Q: The target is a DUF3247 family protein from Xanthomonadaceae: MSKYADAVHTDPETIAALQAWLPHLPEQAQVLVLLDDGTQVSGTVSVRPTLQTFRDHHEHEGINGVLRLDDLLDPAQQHYIWLDRIREVQPLAPAS

The starting nanobody, numbered sequentially along its chain, is: QVQLQESGGGLVQAGGSLRLSCTYSGQTDNINAMGWFRQAPGKERETVATINWRGDSTQYADAVKGRFTISRDNAKDTVYLEMNSLKPEDTAVYYCASLTIDSSRRADINWGQGTQVTVSS

Predicted starting complex, target first:
Amino acid sequence: MSKYADAVHTDPETIAALQAWLPHLPEQAQVLVLLDDGTQVSGTVSVRPTLQTFRDHHEHEGINGVLRLDDLLDPAQQHYIWLDRIREVQPLAPAS
Amino acid sequence: QVQLQESGGGLVQAGGSLRLSCTYSGQTDNINAMGWFRQAPGKERETVATINWRGDSTQYADAVKGRFTISRDNAKDTVYLEMNSLKPEDTAVYYCASLTIDSSRRADINWGQGTQVTVSS
């Protein structure tokens, strides 16, 4: 099964930026993620994301990754976030 | 801290409608999301609907999709749950909850006291 993404990346600077997110997204971390469209998503990292090869809709190959968050308010809700859409990751501390 | 007050519950016939209200007060700048939850006797509390404050997105439990609508009115500091086509299975205590994230990045969930909804056949 071919994996498809809306965007893929081949330039080293962009790939390095994607890779730089990974240490901030360990499994079970609670985070607030700011996306490039200004939306914010809060959640628990269900699985540590990895960089992988995808094809775009023009069949070009490149790098991206998917972050899955379980929503903090409704843990049954999952968010699937492309790593190249992330502008900021803020760690959260649990309250009592 | 955020305080929540629910209202609008009551007894209604199957097929009827109700609108629940949740008024929020206190440190409301910290609100990141709000939602409606429900708990029927002998069952665990379950999600009904949520609304994200920072993207205006909504989500619904499968059991209520197409029948319930969550919305917010910032001028009145209120979140609503419009419930249509009510079924006896919707009978429960309905709770409002808020997710707050403060300037120190502490996340907390605040709960209201609940309002009873009873749907008779």

A: All structures and outcomes here are computed predictions, not experimental measurements.

Q: Would the D108->P variant bind the target better or worse than the starting design?

A: Far worse, by prediction. In the binder's CDR3, D108 rests against target A95, but with proline the complex has no reliable arrangement. Proline may restrict the backbone in a way this part of the loop cannot accommodate. The starting sequence remains the working design.

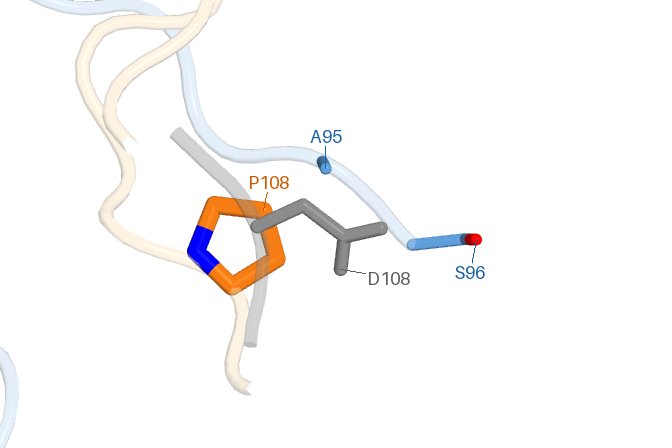
D108->P is overlaid on the earlier pose near target A95 and S96, with the old side chain gray, the new one orange and target residues blue. Dashes in these pictures mark polar contacts in a single prediction; the discussion ignores those that don't recur across predictions.

Q: Would L99->F be considered an affinity-maturing substitution?

A: No, it sharply erodes predicted affinity. L99 in CDR3 packs against target L72 and L73, whereas the phenylalanine variant finds no convincing placement. Both side chains are hydrophobic, so the trouble is probably the ring's size or shape.

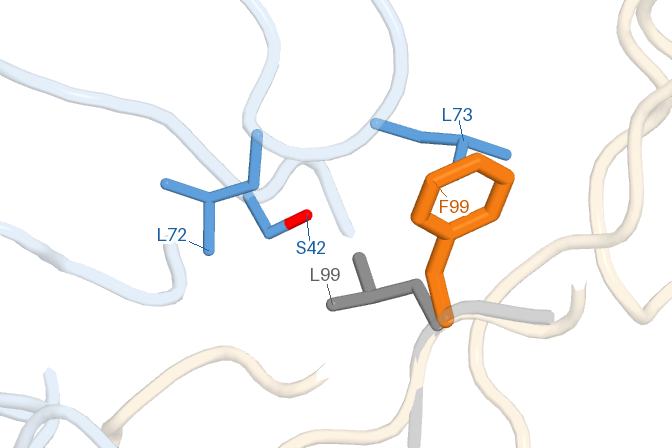
L99->F is overlaid on the earlier pose beside target S42, L72 and L73.

Q: Would the N30->S variant bind more weakly than the working design, or more strongly?

A: Probably neither; predicted binding is roughly equal. Neither asparagine nor serine at this CDR1 position keeps a consistent contact with the target, which may be why the exchange matters little. N30 stays.

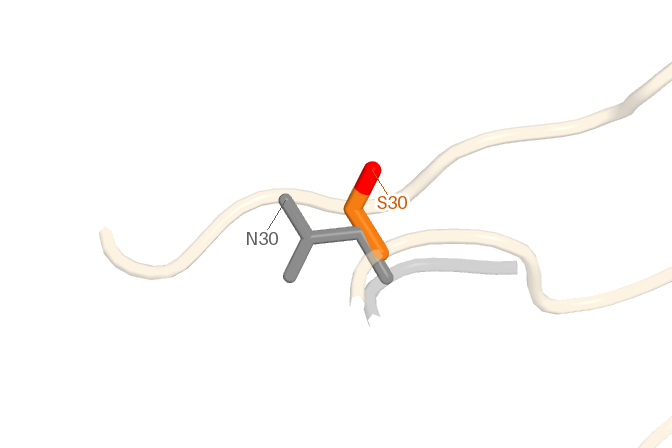
N30->S is shown with no target residue near enough to draw.

Q: What is the predicted effect of R105->Y on complex formation?

A: Complex formation is predicted to be favoured. R105 in CDR3 lies against target Q90 and L92 and forms a backbone-to-backbone hydrogen bond with A93. Tyrosine keeps all of this and also reaches target L32, suggesting that an aromatic ring covers these leucines better than a flexible, charged side chain. Y105 joins the working design.

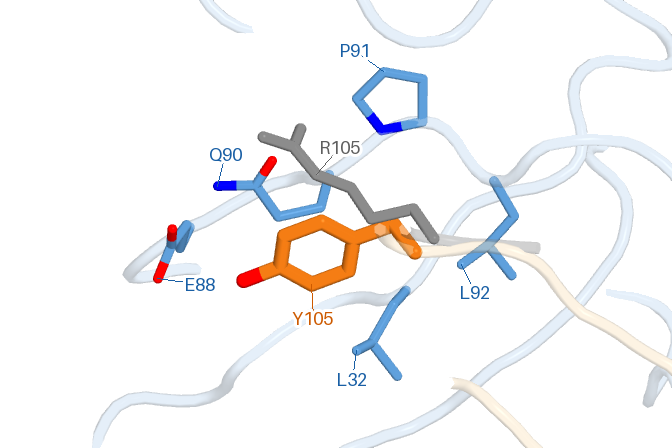
R105->Y is shown with target L32, E88, Q90, P91 and L92.

Q: Should the I101->L variant bind worse than the working design?

A: Yes, it is expected to bind much worse. I101 in CDR3 touches target L32 and L92, but leucine retains only L92, and binder A107 loses its backbone hydrogen bond to target A93. The side chains are isomers, so the fit seems to depend on where they branch.

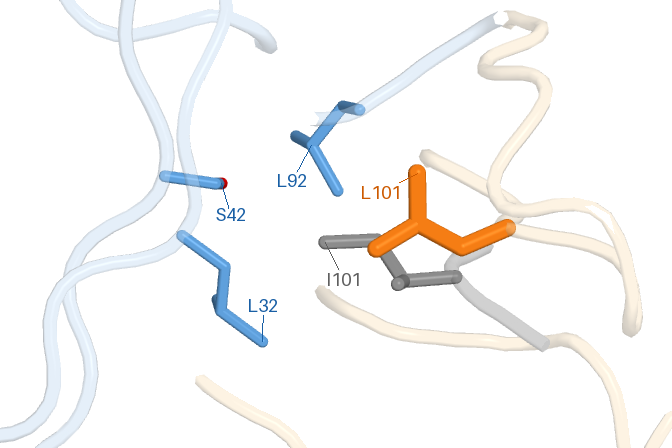
I101->L appears beside target L32, S42 and L92.

Q: Does A107->P raise binding?

A: It does, according to the predictions. This CDR3 position trades its backbone hydrogen bond with target A93 for packing against L92. Elsewhere, binder R54 gains a backbone hydrogen bond with target Q40, and binder R106 meets target S96. The proline ring may both add nonpolar contact and steady the loop. The working design now carries R105->Y/A107->P.

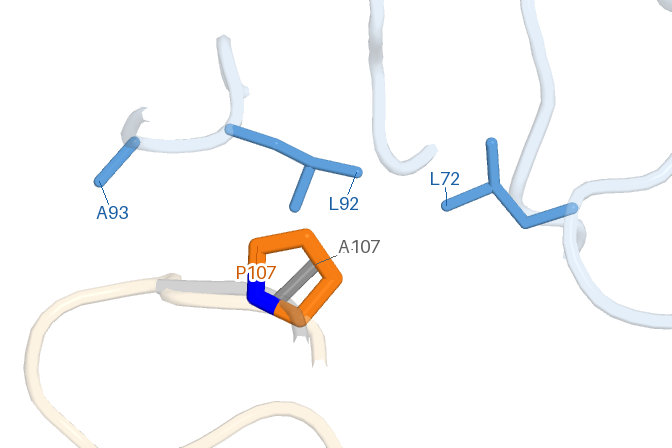
A107->P is shown with target L72, L92 and A93.

Q: Would the I109->G variant bind better or worse than the working design?

A: Far worse, as modelled. I109 in CDR3 sits against target L73, and with glycine no dependable complex emerges. Removing the side chain probably uncovers that leucine and loosens the loop as well.

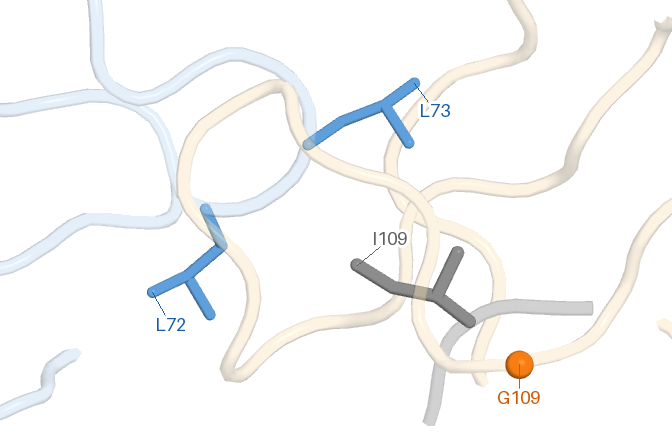
I109->G is overlaid on the earlier pose near target L72 and L73.

Q: Would A97->L count as affinity maturation?

A: No, predicted affinity falls. A97, at the base of CDR3, only grazes target L73. Leucine makes fuller contact with it, but binder R54 loses its backbone hydrogen bond to target Q40. The added bulk may nudge the binder out of position, costing more than the local contact gains.

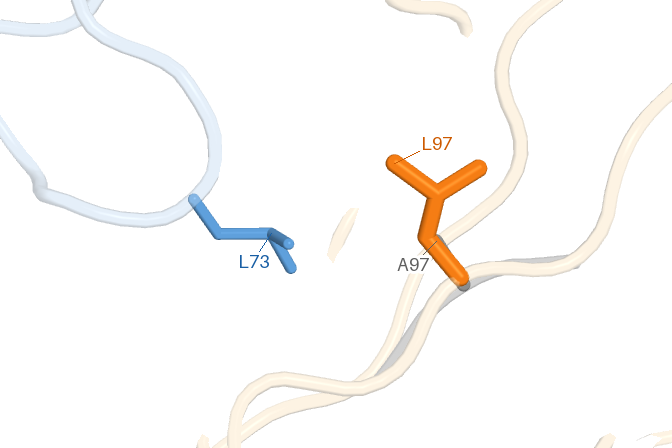
A97->L appears next to target L73.

Q: Would the P107->D variant bind more weakly or more strongly?

A: Much more weakly, the predictions suggest. The binder's proline leans on target L92, while the aspartate variant has no well-defined binding position. It probably puts a charge against a nonpolar surface while giving up the ring's rigidity.

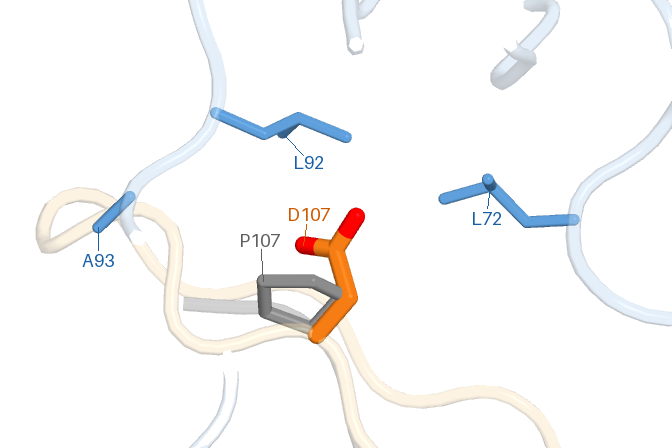
P107->D is overlaid on the earlier pose with target L72, L92 and A93.

Q: How would G35->D affect complex formation?

A: It is predicted to be strongly disfavoured. G35 in CDR1 just brushes target L73, and aspartate leaves the binder's placement uncertain. There may be little room for a side chain here, particularly a charged one that must shed water beside a leucine.

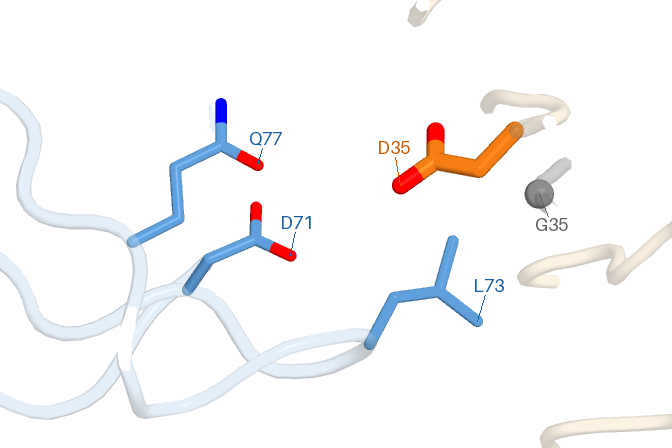
G35->D is shown with target D71, L73 and Q77.

Q: In deciding what to keep, should we expect T50->Y to bind worse than the working design?

A: Yes, its computed binding is far worse. T50 in CDR2 lightly touches target L73, D74 and Q77. With tyrosine there is no trustworthy arrangement, plausibly because the large ring crowds a space that suits threonine.

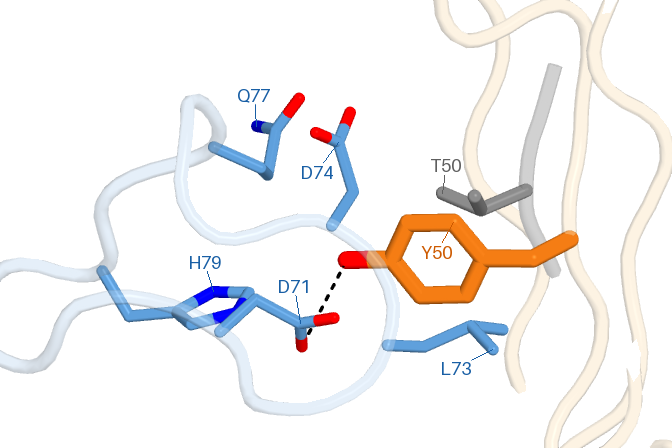
T50->Y appears among target D71, L73, D74, Q77 and H79.

Q: Does L99->P raise binding?

A: It doesn't; it greatly lowers predicted binding. Proline keeps the contact with target L73 but loses L72, and the binder shifts. Binder D29 and I31 gain backbone hydrogen bonds with target Q40, and I31 meets target V41. Meanwhile, binder T47 loses its hydrogen bond and packing with target D74, and binder N52 loses its bond to the target's Q40 backbone. The new contacts apparently cannot make up for leucine's fit.

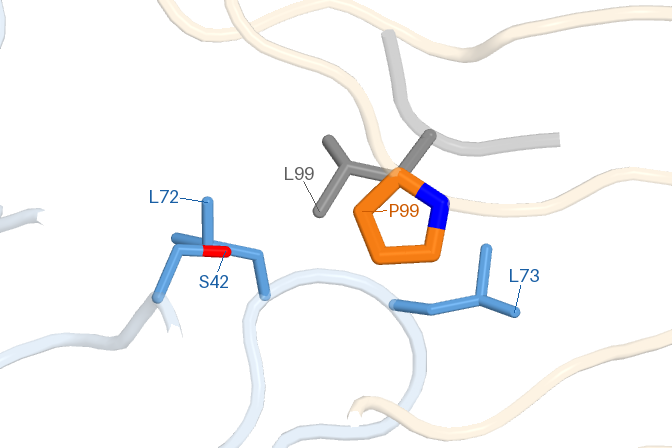
L99->P is shown beside target S42, L72 and L73.

Q: Would the Y105->D variant bind better or worse?

A: Worse than the working design, by prediction. Aspartate hydrogen-bonds to target Q90 and keeps the L92 contact and the A93 backbone bond, but no longer reaches L32. Binder N52 and R54 also lose their hydrogen bonds to target Q40, and binder R106 comes off target A93. Arginine also misses L32, so covering that leucine seems part of tyrosine's advantage.

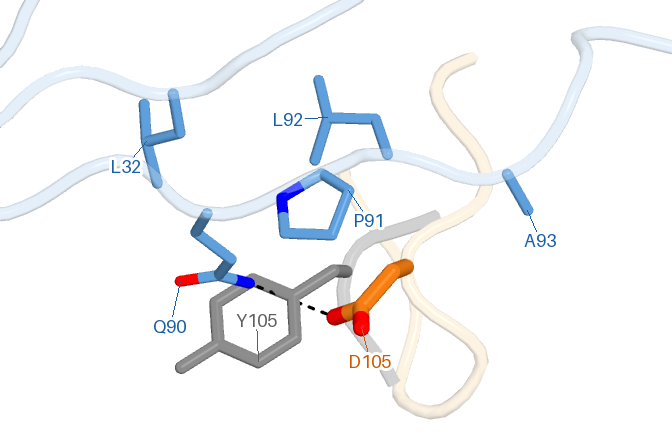
Y105->D is shown with target L32, Q90, P91, L92 and A93.

Q: Would R54->L mature affinity?

A: No, it is expected to erode affinity. R54 in CDR2 lies along target Q40, and their backbones share a hydrogen bond. Leucine merely skims target G38 and Q40. Although the lost bond belongs to the backbone, arginine's long side chain may help hold it in place.

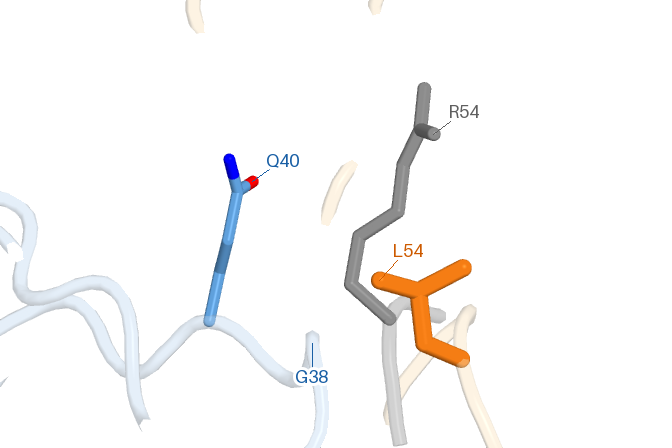
R54->L appears beside target G38 and Q40.

Q: Would the N32->Y variant bind more weakly or more strongly?

A: More strongly, the predictions suggest. N32 in CDR1 makes only glancing contact with target L32, Q40 and S42, whereas tyrosine settles against target L32. Better coverage of that leucine seems to outweigh the loss of contact between binder R106 and target A95. Y32 joins the working design.

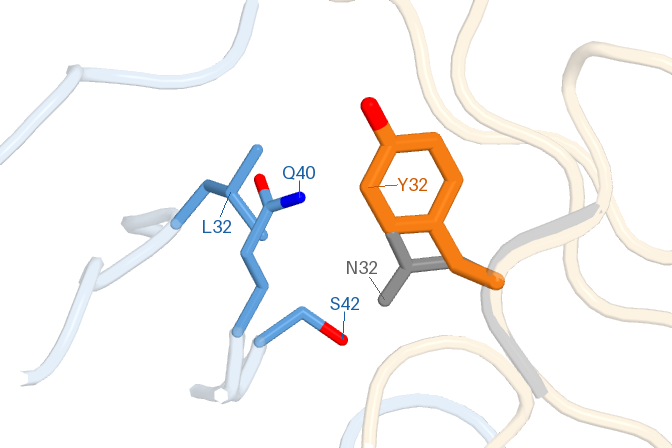
N32->Y is shown with target L32, Q40 and S42.

Q: Should the L99->M variant bind worse than the working design?

A: Yes, it is predicted to bind far worse. Leucine's packing against target L72 and L73 gives way to a complex with no clear arrangement. Since flexible methionine fares badly, as do phenylalanine and proline, this site appears to need leucine's particular shape as well as its hydrophobicity.

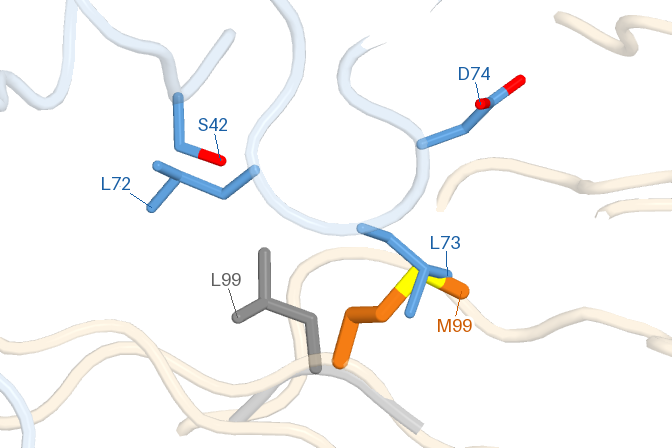
L99->M is overlaid on the earlier pose near target S42, L72, L73 and D74.

Q: Which design is best overall?

A: The N32->Y/R105->Y/A107->P variant, which has a confidently modelled interface and is predicted to bind far better than the start: QVQLQESGGGLVQAGGSLRLSCTYSGQTDNIYAMGWFRQAPGKERETVATINWRGDSTQYADAVKGRFTISRDNAKDTVYLEMNSLKPEDTAVYYCASLTIDSSYRPDINWGQGTQVTVSS

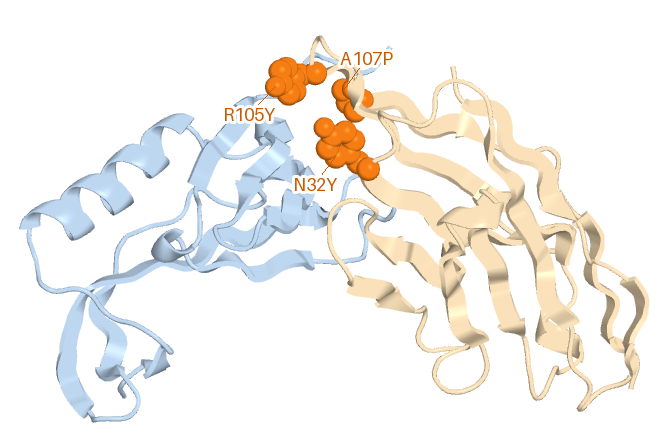
The whole final complex shows the target in pale blue and the binder in pale orange, with the N32->Y/R105->Y/A107->P side chains as orange spheres.

Q: What does this target want from a binder?

A: The predictions favour closely fitted cover for its leucines. Target L72 and L73 are met by binder L99, with F37, T50 and I109 also against L73. Keep leucine at 99 and a hydrophobic side chain such as isoleucine at 109. Around target L32 and L92, the preference is for tyrosines at binder positions 32 and 105, isoleucine at 101, and proline at 107, which in the final design also touches target L72 and A95.

Polar contacts complete the modelled interface. Binder T47 and T50 hydrogen-bond to target D74 and Q77 respectively, binder N52 and R54 hold the target's Q40 backbone, and binder Y105 and R106 bond to the target backbone at A93 and P94. Arginine is favoured over leucine at 54.

The predictions argue against extra bulk at binder positions 50 and 97, aspartate near the target's leucines at binder positions 35, 105 and 107, and proline at 99 or 108. Even conservative hydrophobic substitutions at 99 and 101 are predicted to be very costly, so match shape as carefully as chemistry.